Design review of a minibinder against an archaeal C_GCAxxG_C_C family protein

The binder covered a patch of helices and loops on a C_GCAxxG_C_C family protein from a Candidatus Bathyarchaeota archaeon, where aromatic and aliphatic side chains lay among acidic residues and lysines. All structures and binding effects described here were computed, not measured.

Target sequence: MIERDQKRFNCCESTIIKVNEKHPLKGFGTGVMRAASNMGGGGAGWGSICGAVSGGVMAFGLAMGTNGNEAPEKFTAIRDEMREYTQEFLKAFEQEWGHINCFDLLGVDTRTPEGKAKHEENKAKGIYYCEDFVQWAADKILEIFKEKHIQSIK

Starting binder sequence: NSPEEDIAFAKKLLRELPLNIEMYKEALELIPKDPKEGIRQAEVFGNMIKRSIRLLKEIKERLSQ

Computed backbone of the complex, before any changes:
Amino acid sequence: MIERDQKRFNCCESTIIKVNEKHPLKGFGTGVMRAASNMGGGGAGWGSICGAVSGGVMAFGLAMGTNGNEAPEKFTAIRDEMREYTQEFLKAFEQEWGHINCFDLLGVDTRTPEGKAKHEENKAKGIYYCEDFVQWAADKILEIFKEKHIQSIK
Amino acid sequence: NSPEEDIAFAKKLLRELPLNIEMYKEALELIPKDPKEGIRQAEVFGNMIKRSIRLLKEIKERLSQ
């Protein structure tokens, strides 16, 4: 995970930041990071979509997405292409890790005291794959950006 | 990947593998007591074991070339 000034960022924030560090993203800034700040723990701690996955989906949006000012045909064309490339990422992630959802990937439910305690016990033993999910996702996204010739802002 | 990168990754997988095996065994012991949770945990760590073995085989093939 990205850690700055004694603050640990979540998986979603960390994935977007890692992509942006290597491939500056058009929409990167405080607005997107405020939205990403609530995606930790599979969406506000609910255990749904993994932050590495949601951060990757958002990174494709930042790199190539629409802003609402496009003509109707261009608006549709961009969104269709963005979805196609994003689904290549999603398929690759699911093939590599077996799941998309946080609690399925972790094997624990951190909404309960017992699941939280188990998660901390696992981390203490060296069982913590969220950093691997984040790094792998960022690397895969950058690979797809290169293959598809997606331009950075620099 | 360079051979140095492959060797470093293989070492990481080899460190993780006994931990995943331990967690898998604990999941199997849980099944009689809590079948739903035991099976869920076995799937997670079973998948991680399979992934590690697959990747180690791929690295071994690359390094032998």

The binder, 65 residues long, engaged the target through two helices. On helix 1, L19 and M23 lay against target I127, while K12 and E26 formed salt bridges with target D132 and K125. On helix 2, R40 reached the loop around target G107, M48 rested on target W97 and Y129, and R51 and R54 paired with target E96. Each variant was compared with the best design up to that point, called the parent sequence. Replacements always refer to the binder.

The first variant, L19I with F45Y, came out far ahead in the prediction. On helix 1, I19 kept the contact with target I127 and exchanged G126 for K125. On helix 2, F45 had leaned on target I127, whereas Y45 lay against K118 and Y129 and hydrogen-bonded to N122. The added hydroxyl plausibly suited this partly polar site, although either replacement could have driven the gain. Both entered the parent sequence.

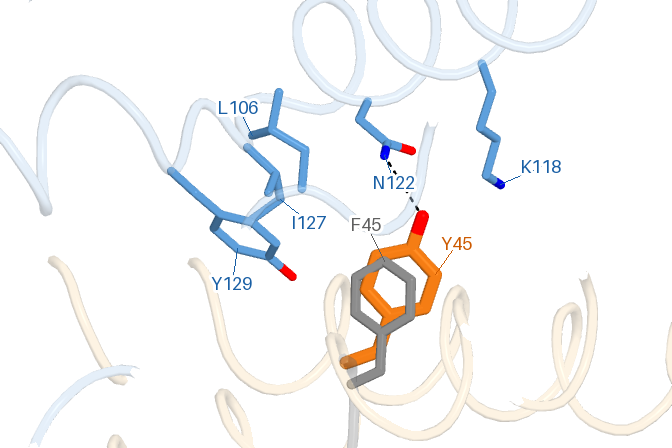
F45Y near target L106, K118, N122, I127 and Y129, with the old side chain gray, the new one orange and target residues blue. Throughout, dashed lines are the polar contacts of just the one model drawn; a bond that most other predictions lack is treated as absent in the text.

E16N with R51V was predicted to diminish binding. N16 escaped the like charge of target D132 and hydrogen-bonded to Y129 and the G126 backbone. V51 still touched target W97 but could not keep the salt bridge to E96. The binder also shifted, and its E26 lost salt bridges to target K118 and K125. The lost charge pairs may have outweighed the new hydrogen bonds.

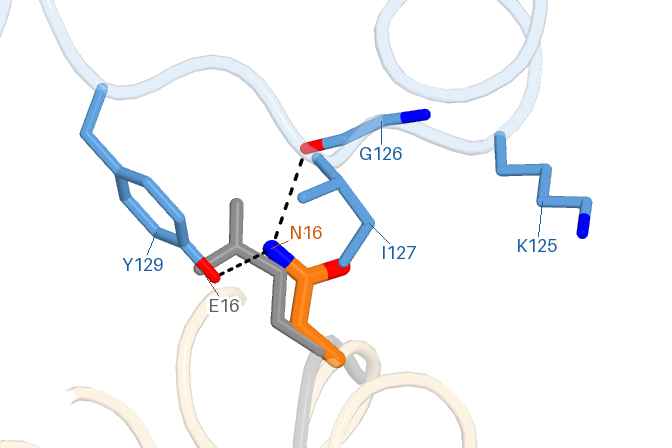
E16N near target K125, G126, I127 and Y129, with the old binder laid onto the new pose.

The variant carrying E26F and E43K fell far behind in the prediction. It could not be placed reliably on the target, so its contacts were unknown. Binder E26 had paired with target K118 and K125, which phenylalanine cannot do, while E43 on helix 2 had only grazed H99.

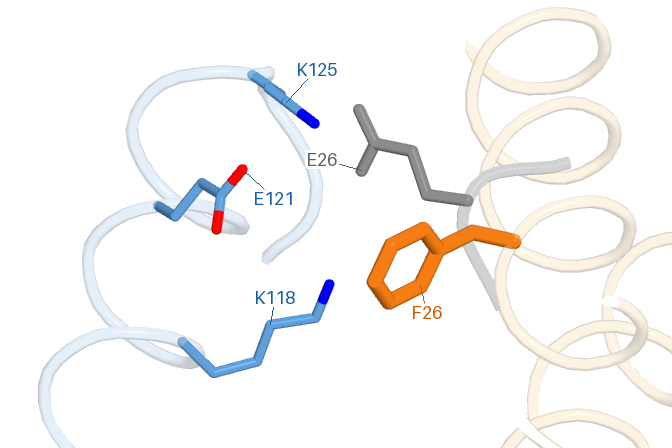
E26F with target K118, E121 and K125.

E37H and Q41A together were expected to give a much weaker binder. Both original helix 2 residues had brushed target G107, with E37 also near V108 and Q41 near K118. Neither new side chain held a consistent contact, and binder Y45 came away from K118. These small changes did not readily explain so large a loss.

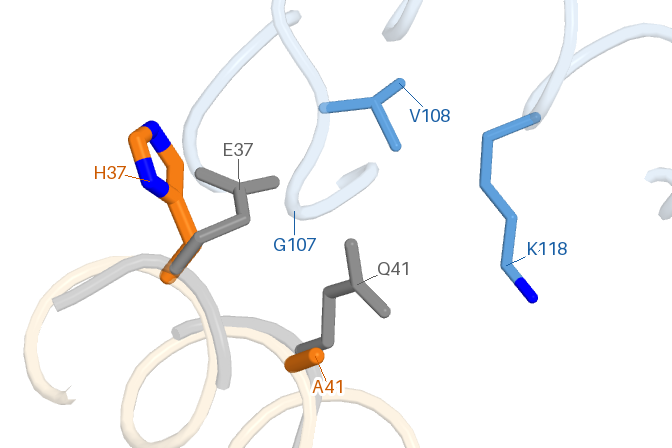
Q41A and E37H with target G107, V108 and K118.

E43D alone was predicted to be deleterious. The shorter acid turned a glancing contact with target H99 into a hydrogen bond, and binder R40 gained contact with V108. These apparent gains left the result unexplained, and the parent sequence was retained.

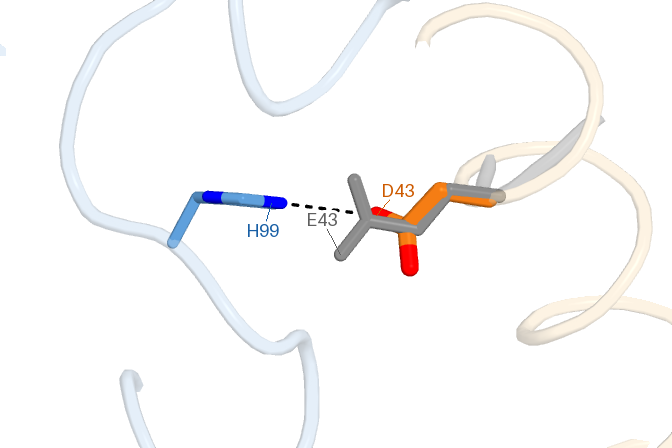
E43D with target H99.

N47V, on helix 2, was predicted to diminish binding sharply. N47 had had no persistent partner, whereas valine reached target W97, and binder Y45 lost its contact with K118. Valine's branching close to the backbone is generally unfavorable in helices and may have disturbed this one.

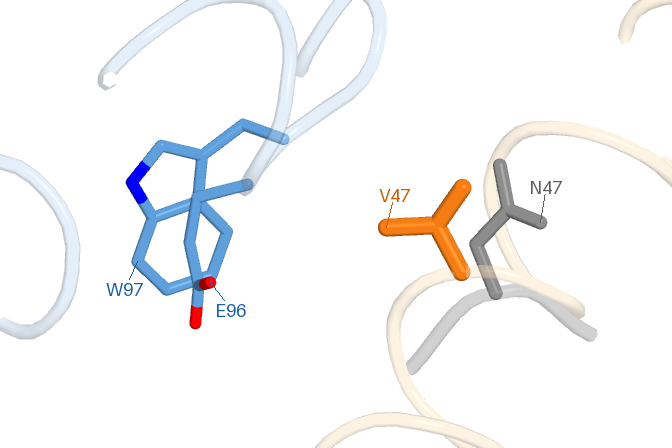
N47V with target E96 and W97.

Combining E26W with Y45T left the variant far behind in the prediction. W26 lay against target K118 but gave up the salt bridges to K118 and K125. T45, apparently too short, kept none of the tyrosine's contacts, and binder M23 also lost touch with target N122. Either loss of polar anchoring could have been costly.

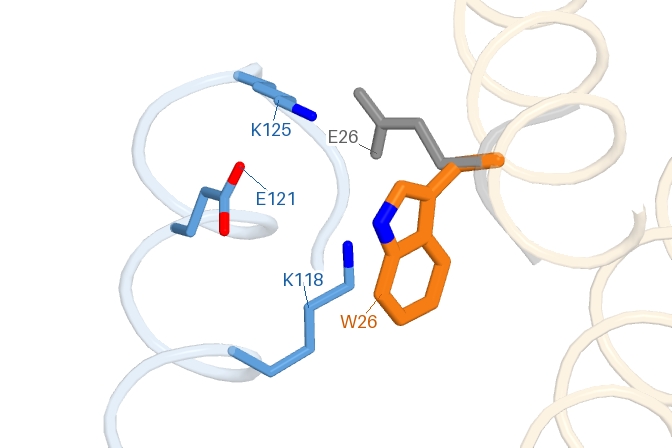
E26W with target K118, E121 and K125.

I19F was predicted to be strongly deleterious. The ring kept target I127 and traded K125 for N122, but the binder moved. Although its E16 gained a hydrogen bond to target Y129, M23 lost N122 and I127, and E26 lost its salt bridge to K118. Phenylalanine was probably too bulky to let the rest of helix 1 stay seated.

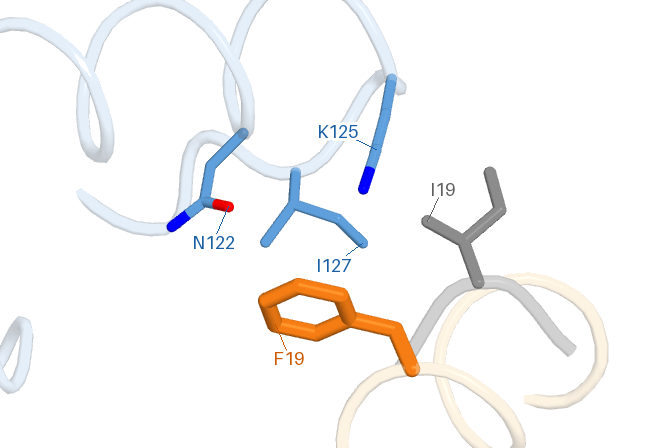
I19F with target N122, K125 and I127.

With E16A and R51K, the design was expected to be a far weaker binder. No dependable binding arrangement emerged. In the parent sequence, E16 had touched target I127, and R51 had both paired with E96 and rested on W97. Lysine keeps the charge but lacks arginine's flat guanidinium group, which might have mattered, though the alanine could equally have been responsible.

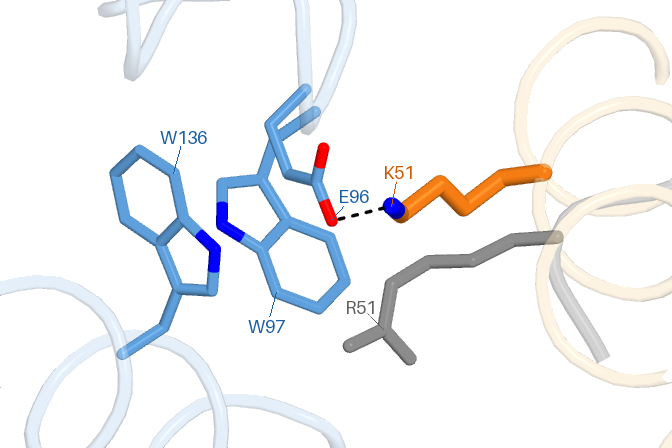
R51K with target E96, W97 and W136.

K12D with M48I also came out far behind in the prediction, again without a trustworthy docked structure. The first replacement put an acid where lysine had paired with target D132, inviting repulsion. The second put a shorter, branched side chain where flexible methionine had spanned target W97 and Y129. Their effects could not be separated.

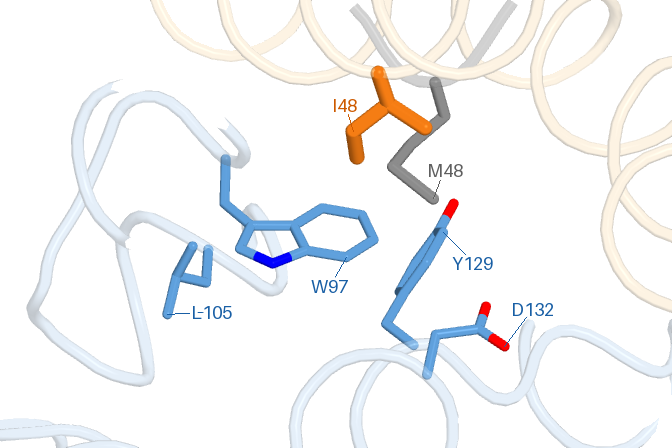
M48I with target W97, L105, Y129 and D132.

R15K with I19L was predicted to diminish binding greatly. Position 15 on helix 1 had no lasting target contact with either side chain. Restoring leucine at 19 kept target I127 but lost K125, while binder E16 came off I127 and M23 off N122. This suggested that side-chain shape at 19 influenced its neighbors' fit, although an effect of K15 remained possible.

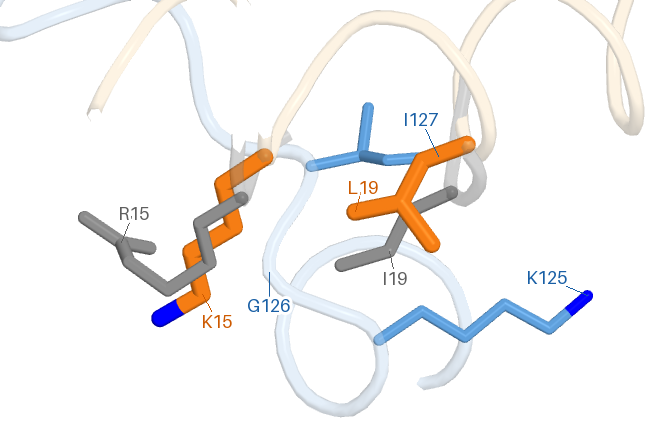
I19L and R15K with target K125, G126 and I127.

Pairing I19L with M23L was expected to yield a weaker binder. L23 preserved methionine's contacts with target N122 and I127, but L19 again missed K125, and binder Y45 lost K118. Two setbacks sharing I19L pointed toward a preference for isoleucine, without isolating it.

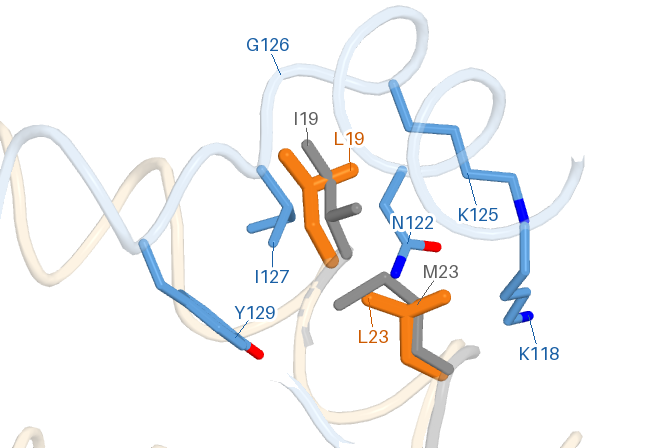
M23L and I19L with target K118, N122, K125, G126, I127 and Y129.

E37Q with E43D was predicted to boost binding. Where E37 had only skimmed the target loop, Q37 hydrogen-bonded to the G107 backbone, and D43 again bonded to H99. Binder E16 gained a hydrogen bond to target Y129, while Y45 lost K118 and Y129. Because E43D alone had fallen behind, the benefit probably came from E37Q or from the combination. Unlike a carboxylate, an amide can donate a hydrogen bond to a backbone carbonyl. Both replacements were carried forward.

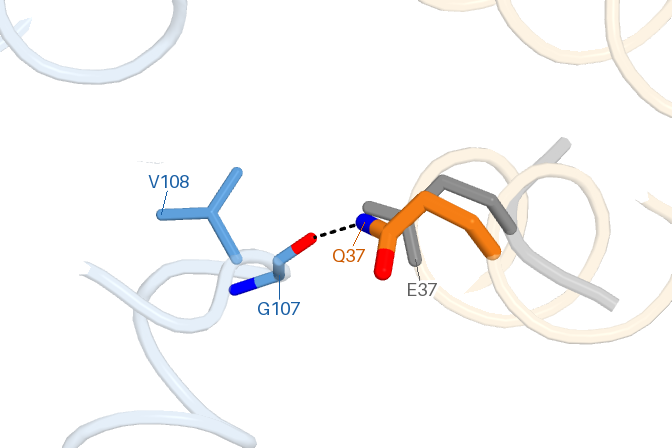
E37Q with target G107 and V108.

The variant with E16S and R40K came out far behind the updated parent sequence in the prediction. S16 lost the hydrogen bond to target Y129 and scarcely reached I127. K40 kept arginine's salt bridge to target D104 and contact with G107, but lost F103, including a backbone hydrogen bond. Reach and hydrogen bonding thus appeared to matter at one or both positions.

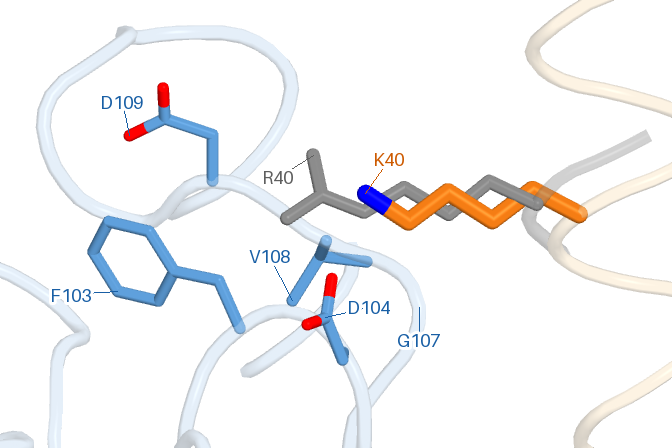
R40K with target F103, D104, G107, V108 and D109.

E26Q was predicted to be deleterious. The neutral amide removed a like-charge approach to target E121, but left only a hydrogen bond to K118 in place of salt bridges to K118 and K125. With size nearly unchanged, this implied that attraction to the lysines outweighed the repulsion, consistent with both aromatic replacements tried there.

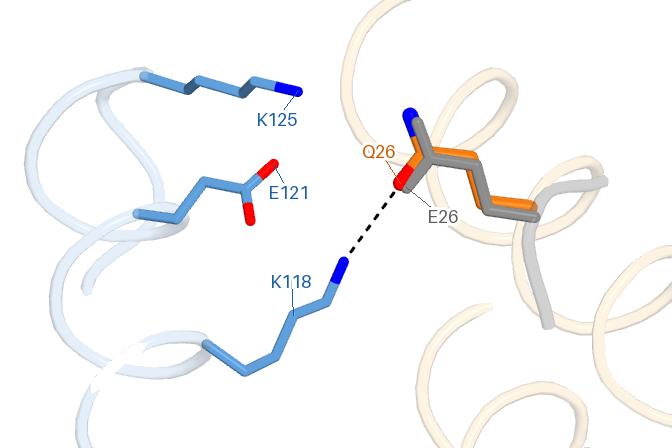
E26Q with target K118, E121 and K125.

M48R was expected to produce a weaker binder. Arginine kept the contacts with target W97 and Y129 and added a salt bridge to D132. However, binder E16 lost its hold on Y129 as Y45 regained contact with it. That rearrangement, or the cost of confining a charge between aromatic rings, may have outweighed the new pairing.

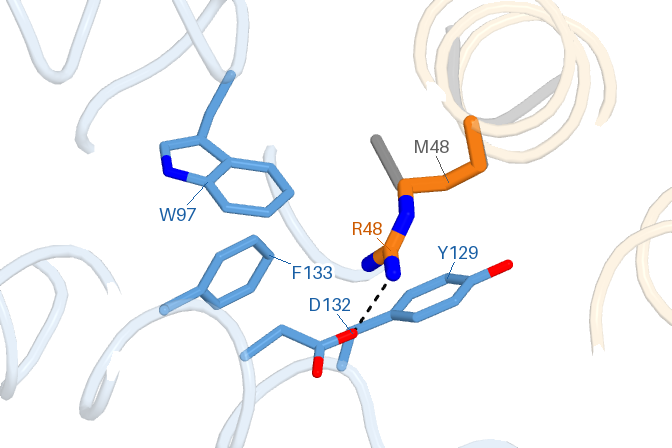
M48R with target W97, Y129, D132 and F133.

V44M, on helix 2, was predicted to be beneficial. Valine had touched target L105, L106 and G107, and methionine kept L106 and G107. Binder M23, R40 and Q41 gained contacts with target K125, V108 and K118, respectively. E16 and M23 left target I127, and E16 moved clear of D132. The flexible, helix-friendly methionine may have let the interface settle more comfortably, and it was kept.

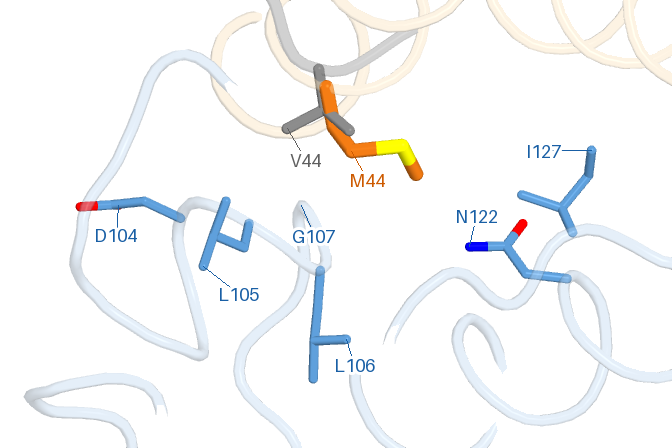
V44M with target D104, L105, L106, G107, N122 and I127.

This variant was the best overall, carrying L19I, E37Q, E43D, V44M and F45Y. It came out far ahead of the start in the prediction, with a confidently modelled interface.

Final binder sequence: NSPEEDIAFAKKLLRELPINIEMYKEALELIPKDPKQGIRQADMYGNMIKRSIRLLKEIKERLSQ

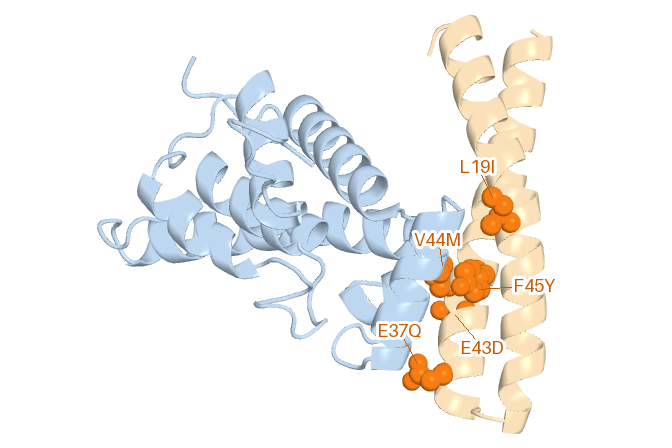
The whole final complex, with the target pale blue, the binder pale orange and side chains that differ from the start as orange spheres.

The predictions favored a binder with nonpolar side chains of well-matched shape: isoleucine at 19 against target K125 and I127, methionine at 44 against L106 and G107, and methionine at 48 across W97 and Y129. They also favored tyrosine at 45, bonded to target N122, and glutamine at 37 alongside aspartate at 43, though these arrived in paired replacements. Binder K12, R51 and R54 supplied positive charge to target D132 and E96, E16 and N20 bonded to Y129, and R40 covered the G107 loop. Glutamate was preferred at 26, although its salt bridges were not evident in the final model.

The predictions argued against a bulky ring at 19, removing the charge at 26, valine at 47 and arginine at 48. More tentatively, they discouraged shortening 16 or 45 and exchanging the arginines at 40 and 51. An added hydrogen bond or salt bridge was not enough by itself, so each replacement was best judged together with what happened to its neighbors.